# Shaping a helical minibinder for the molybdopterin synthase sulfur carrier subunit

A surface that mixes nonpolar side chains, charged groups and exposed loop backbone poses a difficult problem: a binder must cover it without stranding polar groups that water would otherwise satisfy. The site considered here, on the bacterial molybdopterin synthase sulfur carrier subunit, is such a surface. Nothing has been assayed, and all structures and effects on binding are computed predictions.

Target sequence: MGVKVIIPTPLRQYADKNASVVVEGKTVDEVMQNLTALHGELKRHLYGEDGKLRRFVNIYRNEEDIRYLEKENTPVKDNDVLNIVPSIAGGNIHFGNEAVLPGIPGRK

Starting 70-residue minibinder: PSEEEREKERARRIYALFARKLLEALRIIDAYLATGPPPDSPEAVEMRWLKRWNLEELEELERQYREAMQ

Structure prediction before any mutation:
């Protein structure tokens, strides 16, 4: 029993070239901890030195961005699918005033 | 609706959800890099790595989309 985690393409080399890994856990945090315990090389790409997810790593539970749910404490069930995706939209990149976020206007 | 039609609709929804976010991230990263940060700074290194990740995810998303539409 477990949660299926889709591995980002550039990181599959650190998960035995698997496109997905099934791991147990009742929250996103537990699943991610078990995933990186199983595949330790993933940890340095997903977590910072402080032990937290890197700021540009985001997770979707099915089609829902966990930042708008309970973040890492978001509950998961068997048959849920986690996607690990890069995310900078809404990130905290500040290089002075307005150079940070040119939008994508006029897109559908 | 046939199974093929449902699969294509799912593929369109997944593509629409993620492609816009990946493209927006790439524009933000490129705007940052265009400011000319020190190339060896930790932030510039991280942004170039993140650019590569977003590009690879977009290529995979497009490949999956093309495959589902065939």
């Amino acid at each position: 029993m477990g949660v299926k985690v889709i591995i980002p393409t550039p990181l599959r080399q650190y998960a035995d070239k698997n496109a997905s890994v099934v791991v147990e856990g009742k929250t996103v945090d537990e699943v991610m901890q078990n995933l990186t315990a199983l595949h330790g090389e993933l940890k340095r790409h997903l977590y910072g030195e402080d032990g937290k997810l890197r700021r540009f790593v985001n997770i979707y539970r099915n089609e829902e961005d966990i930042r708008y749910l309970e973040k890492e404490n978001t509950p998961v069930k068997d048959n849920d699918v986690l996607n690990i995706v890069p995310s900078i939209a809404g990130g905290n990149i500040h290089f002075g005033n307005e150079a940070v976020l040119p939008g994508i206007p006029g897109r559908k | 609706p046939s199974e093929e039609e449902r699969e294509k609709e799912r593929a369109r929804r997944i593509y629409a959800l993620f492609a816009r976010k990946l493209l927006e991230a790439l524009r933000i990263i490129d705007a940052y890099l265009a400011t000319g940060p020190p190339p060896d700074s930790p932030e510039a290194v991280e942004m170039r790595w993140l650019k590569r990740w977003n590009l690879e995810e977009l290529e995979e998303l497009e490949r999956q989309y093309r495959e589902a539409m065939q």

Each mutant is made from the best design so far and compared with it, and its mutations are carried forward only where stated. Mutated positions always belong to the binder, and the residues they contact belong to the target.

## The two binder helices

The starting design has no reliably predicted placement on the target, so its residues have no assignable contacts. Changing phenylalanine 18 to aspartate in helix 1 gives a mutant that comes out behind in the prediction. Its placement is also uncertain, and contacts cannot explain the loss.

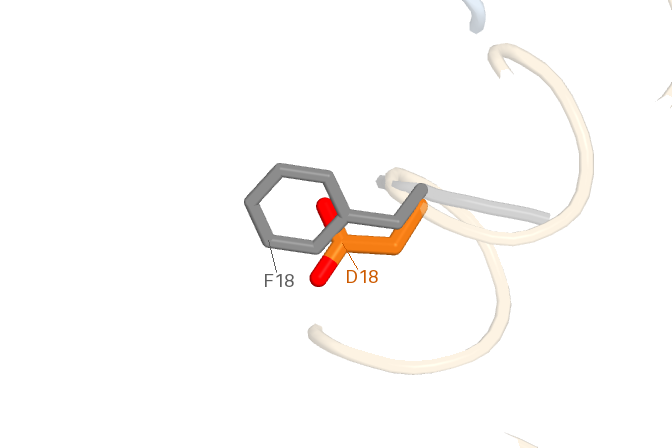
Phenylalanine 18 to aspartate, with the old binder overlaid on the new pose, the old side chain gray and the new one orange; target residues, blue in close-ups, are too distant to appear. The close-ups each come from a single predicted structure, whose polar contacts are dashed; the discussion ignores those that don't recur across predictions.

Mutating threonine 35 to serine removes a methyl group further along helix 1. The mutant is about level by the score, and its position on the target remains unresolved.

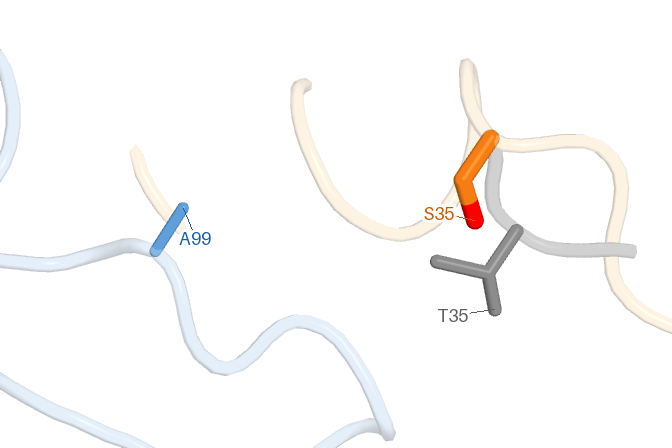
Threonine 35 to serine, shown with target Ala99.

In helix 2, glutamate 43 to asparagine replaces an acid with a shorter, neutral amide. The prediction is essentially unchanged, and no dependable binding mode emerges.

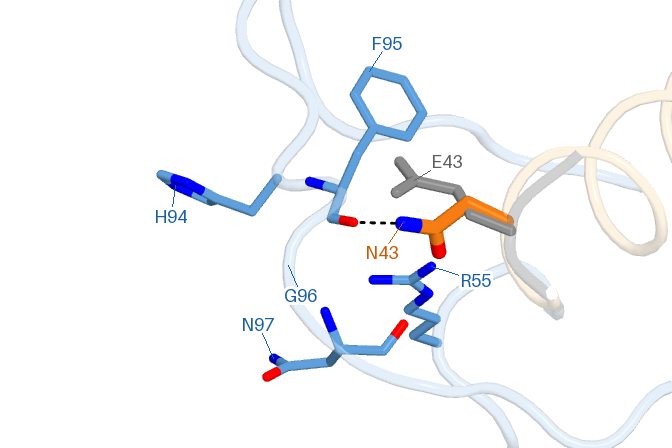
Glutamate 43 to asparagine, with the old binder overlaid on the new pose beside target Arg55, His94, Phe95 and Gly96.

## Around target Thr9, Tyr60 and Ile88

Glutamate 56 to methionine alters another helix 2 residue with no assigned partner. This mutant comes out ahead in the prediction and becomes the best design so far. The binder now has a defined placement, with its Met56 resting against target Thr9 and Pro10. A flexible nonpolar chain probably suits the threonine methyl and proline ring better than a carboxylate does.

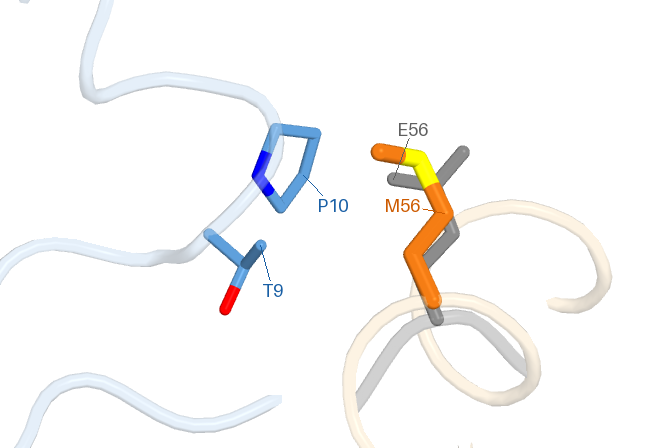
Glutamate 56 to methionine beside target Thr9 and Pro10.

The next mutant combines lysine 21 to glutamate, isoleucine 29 to leucine and leucine 50 to arginine. Beforehand, Lys21 lies against target Tyr60, Ile29 against Ile88, and Leu50 against Phe56 and Ile88. The combination is inferior by the score, and the placement becomes uncertain. Putting arginine into a nonpolar contact is a plausible cause, although no mutation is isolated.

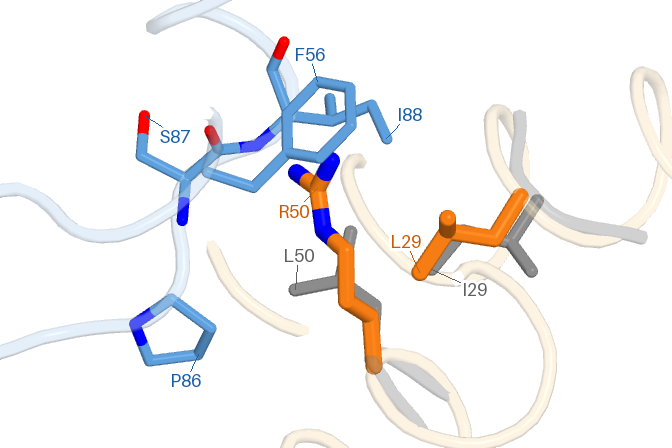
Leucine 50 to arginine and isoleucine 29 to leucine, overlaid on the earlier pose with target Phe56, Pro86, Ser87 and Ile88.

Glutamate 57 to alanine shortens a helix 2 side chain that touches target Thr9 and hydrogen-bonds to its backbone and hydroxyl. The mutant comes out far behind in the prediction and has no dependable placement. Alanine's methyl cannot accept these bonds, which suggests that they anchor the helix.

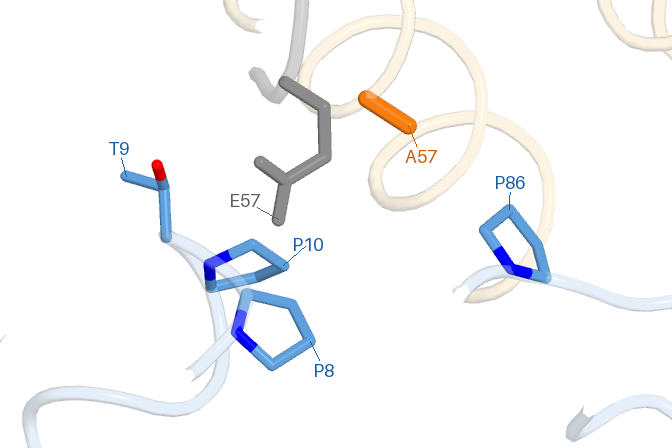
Glutamate 57 to alanine with target Pro8, Thr9, Pro10 and Pro86.

Glutamate 57 to tyrosine puts an aromatic ring and hydroxyl at the same contact with target Thr9. By the score it is far inferior, and the binding mode is again unresolved. A bulky, neutral phenol apparently cannot reproduce the hydrogen bonding of a carboxylate here.

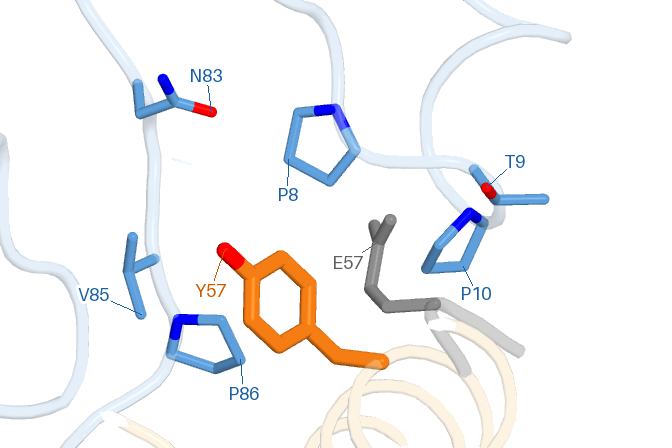
Glutamate 57 to tyrosine with target Pro8, Thr9, Pro10, Asn83, Val85 and Pro86.

Arginine 13 to glutamate, lysine 21 to glutamate and alanine 31 to tryptophan are made together in helix 1. Arg13 forms a salt bridge with target Glu63, Lys21 meets Tyr60, and Ala31 only grazes Phe95. The mutant falls behind in the prediction and cannot be placed reliably. Repulsion between binder Glu13 and target Glu63 may contribute, but so may the other changes.

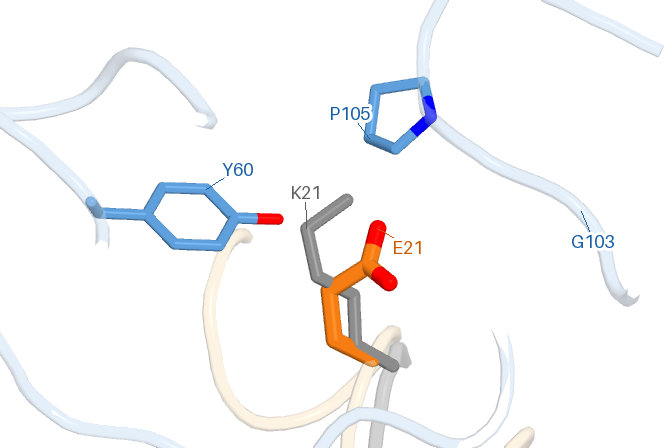
Lysine 21 to glutamate, overlaid on the earlier pose with target Tyr60, Gly103 and Pro105.

Another mutant joins lysine 21 to threonine, glutamate 43 to arginine and glutamate 60 to alanine. The old residues respectively touch target Tyr60, brush Arg55 and form a salt bridge with Arg12. The result is inferior by the score, with no settled placement. Removing acids near target arginines could be unfavorable, though this cannot be separated from the loss of binder Lys21.

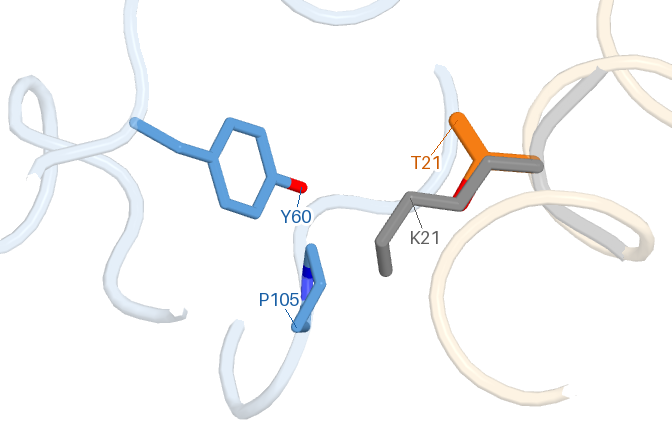
Lysine 21 to threonine, overlaid on the earlier pose with target Tyr60 and Pro105.

## Target Pro86 and its neighbors

Leucine 22 to tyrosine enlarges a helix 1 residue that sits against target Pro86. The mutant comes out far ahead in the prediction and becomes the best design so far, retaining Met56. Tyr22 still meets Pro86, and binder Ile14 now touches target Glu63, while binder Lys21 leaves Tyr60 and Glu60 loses its salt bridge to Arg12. Aromatic rings often stack well on proline, which may explain a gain that the contacts alone do not.

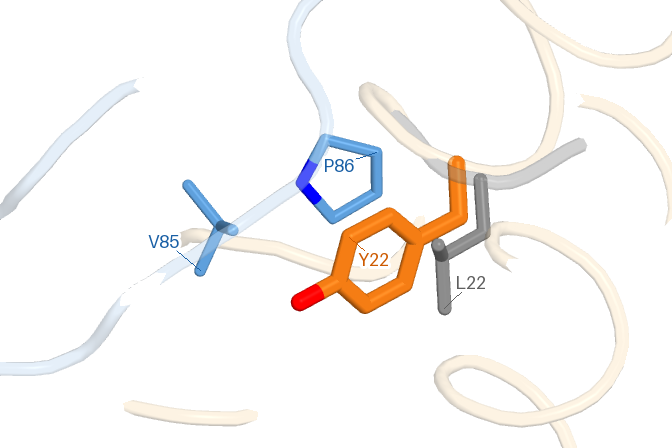
Leucine 22 to tyrosine beside target Val85 and Pro86.

Glutamate 7 to arginine, alanine 25 to serine and glutamate 57 to aspartate are then combined. Glu7 has no persistent partner, Ala25 touches target Ile88, and Glu57 hydrogen-bonds to Thr9 while lying against Thr9 and Pro86. This mutant is superior by the score, and all three mutations enter the best design so far.

The binder shifts, with Asp57 keeping the Thr9 hydrogen bonds and touching Pro8. Ser25 meets target Ser87 and bonds to the Ile88 backbone, while Arg7 still lacks a partner. Binder Phe18 reaches Asn83, and Lys21 gains a backbone hydrogen bond to Ser87 but approaches the like-charged Arg67. Some packing on target Ile88, Phe56 and Pro8 is lost. Better hydrogen bonding along the target loop may outweigh these costs, but no single mutation can be credited.

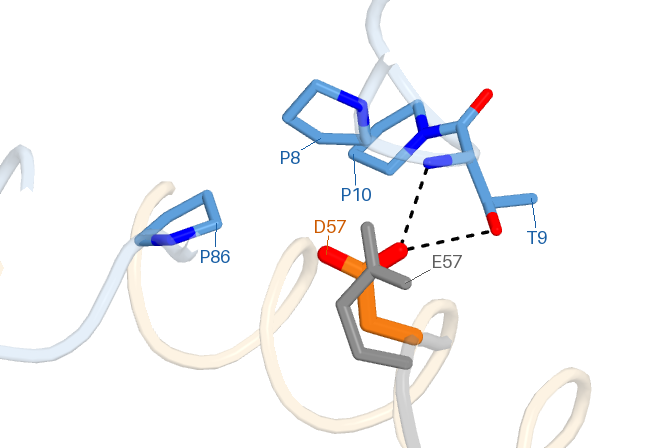
Glutamate 57 to aspartate with target Pro8, Thr9, Pro10 and Pro86.

Tryptophan 53 to phenylalanine shrinks a helix 2 residue nestled among target Pro10, Leu11, His45, Phe56 and Pro86. In the prediction, the mutant comes out behind. Phe53 picks up Pro8 but no longer reaches His45 or Phe56, and binder Lys21 loses its hydrogen bonds to Ser87 and Ala89. The smaller ring probably fills this pocket less completely.

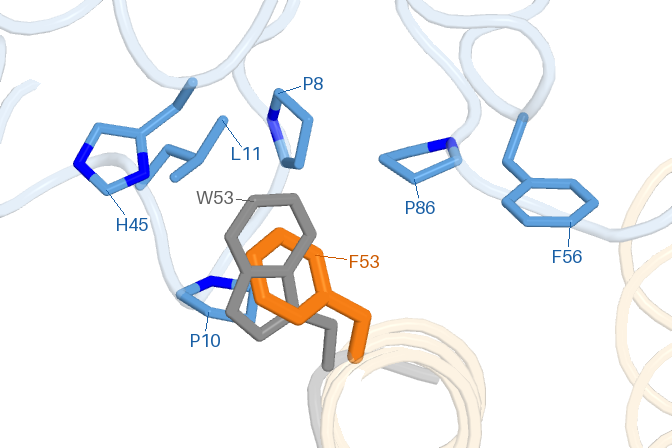
Tryptophan 53 to phenylalanine among target Pro8, Pro10, Leu11, His45, Phe56 and Pro86.

The following mutant carries phenylalanine 18 to asparagine, isoleucine 28 to glutamate and aspartate 57 to glutamate. Phe18 covers target Tyr60, Asn83 and Val85; Ile28 contacts Ile88, Ala89, Ile93 and Phe95; and Asp57 touches Pro8 and bonds to Thr9. The mutant is far inferior by the score. In a shifted pose, Asn18 meets target His94 and bonds to its backbone, Glu28 scarcely reaches Ala89, and Glu57 touches Pro86 without bonding to Thr9. Because glutamate 57 makes those bonds in earlier designs, displacement caused by the lost nonpolar side chains is a reasonable but unproven explanation.

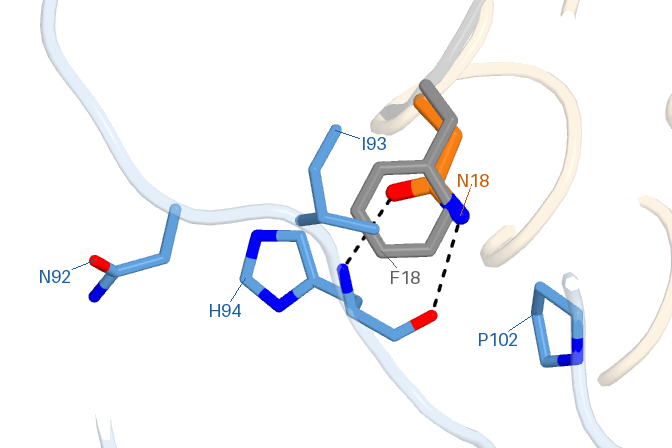
Phenylalanine 18 to asparagine, with the old binder overlaid on the new pose beside target Asn92, Ile93, His94 and Pro102.

Tryptophan 53 to methionine removes the ring system that spans the pocket from target Pro10 to Phe56. This mutant comes out far behind in the prediction. Met53 retains Pro10, Leu11 and Pro86 but misses His45 and Phe56, and binder Glu43 loses its salt bridge to Arg55. Together with the milder loss for phenylalanine, this suggests that both size and a flat aromatic face matter.

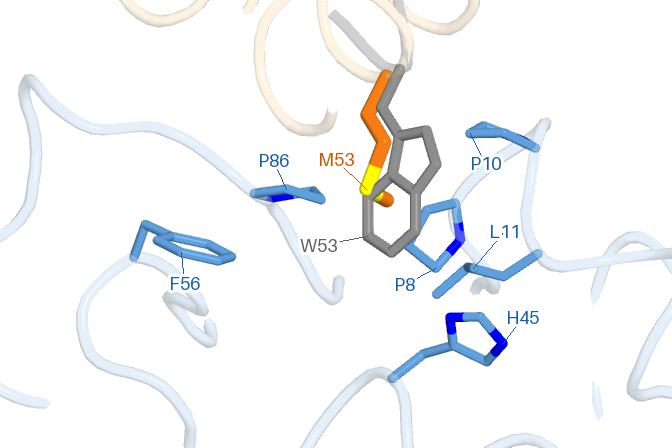
Tryptophan 53 to methionine among target Pro8, Pro10, Leu11, His45, Phe56 and Pro86.

## The target loops bearing Arg55 and Phe95

Glutamate 43 to aspartate shortens an acid that pairs with target Arg55, touches Phe95 and bonds to the Gly96 backbone. The mutant comes out about even in the prediction and is not kept. Asp43 preserves these contacts, so either length seems acceptable. Elsewhere, binder Met47 gains Ile88 and Glu46 loses its salt bridge to Arg54.

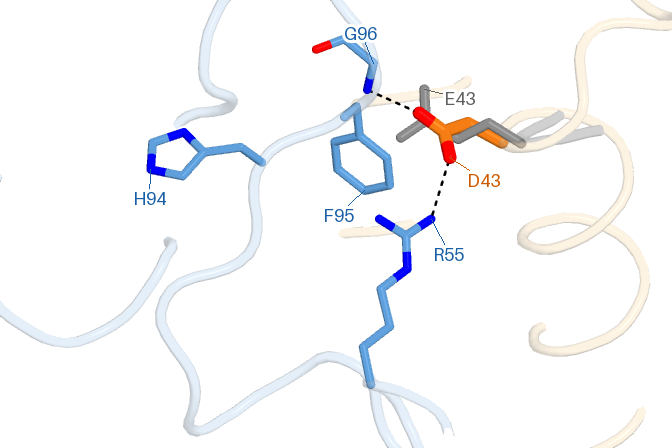
Glutamate 43 to aspartate with target Arg55, His94, Phe95 and Gly96.

Arginine 27 to methionine, leucine 50 to isoleucine and glutamate 60 to tryptophan are introduced together. Arg27 has no lasting contact, Leu50 lies on target Phe56, Pro86 and Ile88, and Glu60 touches Thr9. By the score, the combination is far inferior. The binder moves, Ile50 loses Pro86, Trp60 meets Ile6 and Arg12, and Met27 remains unengaged. Binder Lys21 also gives up its loop hydrogen bonds. Altered branching at position 50 or bulk at position 60 may disturb the fit.

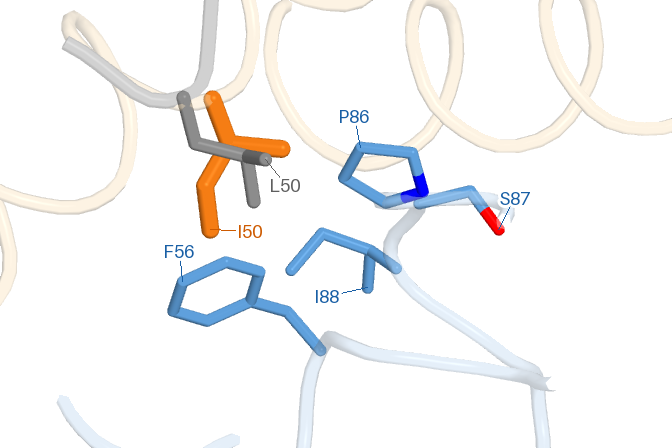
Leucine 50 to isoleucine with target Phe56, Pro86, Ser87 and Ile88.

Isoleucine 28 to glutamate, now alone, changes the residue lying among target Ile88, Ala89, Ile93 and Phe95. The mutant comes out behind in the prediction. Glu28 keeps only Ile88, the pose changes, and binder Lys21 loses its bonds to Ser87 and Ala89. This nonpolar patch probably offers a carboxylate little in exchange for shedding water.

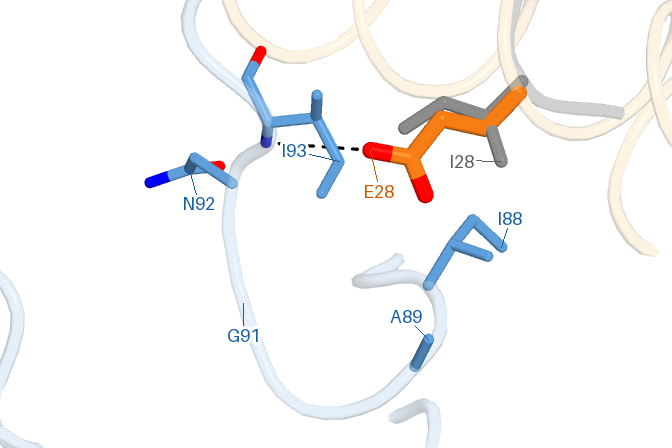
Isoleucine 28 to glutamate, with the old binder overlaid on the new pose beside target Ile88, Ala89 and Ile93.

Tyrosine 32 to glutamine replaces a helix 1 ring that rests on target Phe95. The mutant is inferior by the score. Gln32 instead bonds to the Ile93 backbone as the binder shifts and its Lys21 releases the loop. The new hydrogen bond apparently does not repay these losses.

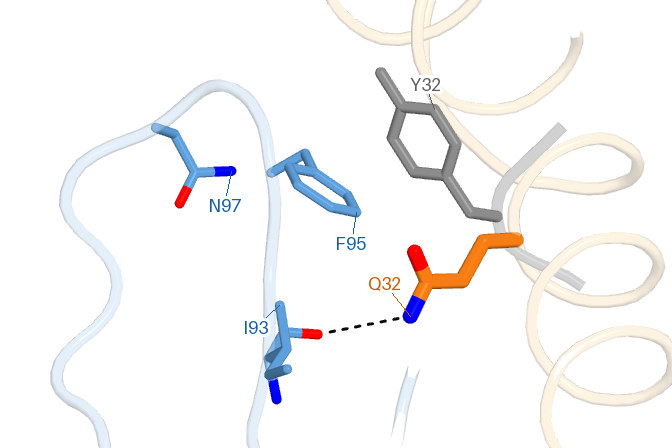
Tyrosine 32 to glutamine with target Ile93, Phe95 and Asn97.

Glutamate 46 to tyrosine replaces a helix 2 acid that pairs with target Arg54 and touches Phe56. The prediction puts this mutant far behind. Tyr46 contacts Phe56, Phe95 and Leu101, but the Arg54 salt bridge disappears, as does that between binder Glu43 and target Arg55. Added nonpolar contact seems a poor substitute for charge pairing at this basic edge.

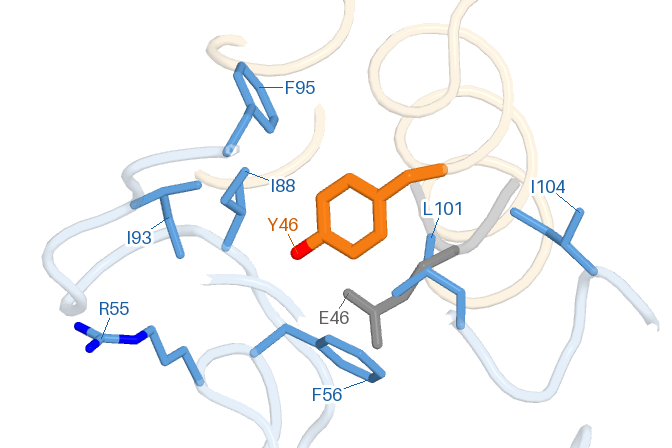
Glutamate 46 to tyrosine with target Arg55, Phe56, Phe95 and Leu101.

## The interface as a whole

The best design overall carries glutamate 7 to arginine, leucine 22 to tyrosine, alanine 25 to serine, glutamate 56 to methionine and glutamate 57 to aspartate. It comes out far ahead of the start in the prediction, and its interface is modelled with confidence.

Final sequence: PSEEERRKERARRIYALFARKYLESLRIIDAYLATGPPPDSPEAVEMRWLKRWNLMDLEELERQYREAMQ

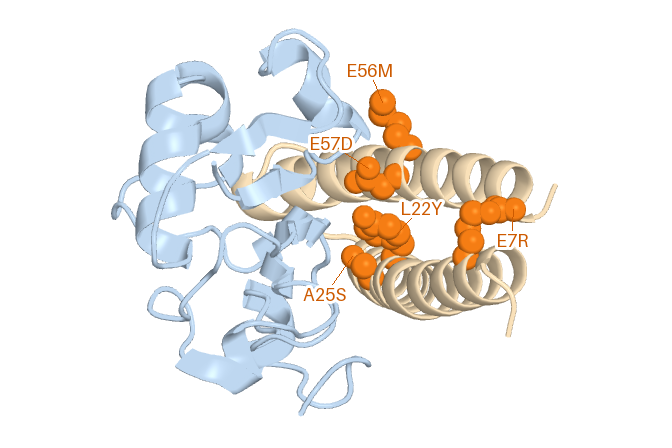
The final complex, with the target pale blue, the binder pale orange and side chains that differ from the start shown as orange spheres.

The predictions favor a nonpolar center, with binder tryptophan 53 filling the pocket between target Pro10 and Phe56, tyrosine 22 against Pro86 and methionine 56 against Pro10. They also favor isoleucine 28 and tyrosine 32 on the target loop running from Ile88 to Phe95. Binder Phe18 and Leu50 extend this surface, although the evidence for them is less direct.

Around that center, the predictions favor a carboxylate at binder position 57 to hydrogen-bond with target Thr9, and glutamate 46 opposite Arg54. Either acid serves at position 43 opposite Arg55. Binder Arg13 pairs with target Glu63, and Lys21 and Ser25 bond to the Ser87 to Ala89 stretch, though none of these is mutated alone. The changes to avoid, by these predictions, are shrinking position 53, putting an acid on the nonpolar loop patch, trading the ring at 32 for an amide, and removing the acid at 46 or 57, even in exchange for a large aromatic side chain.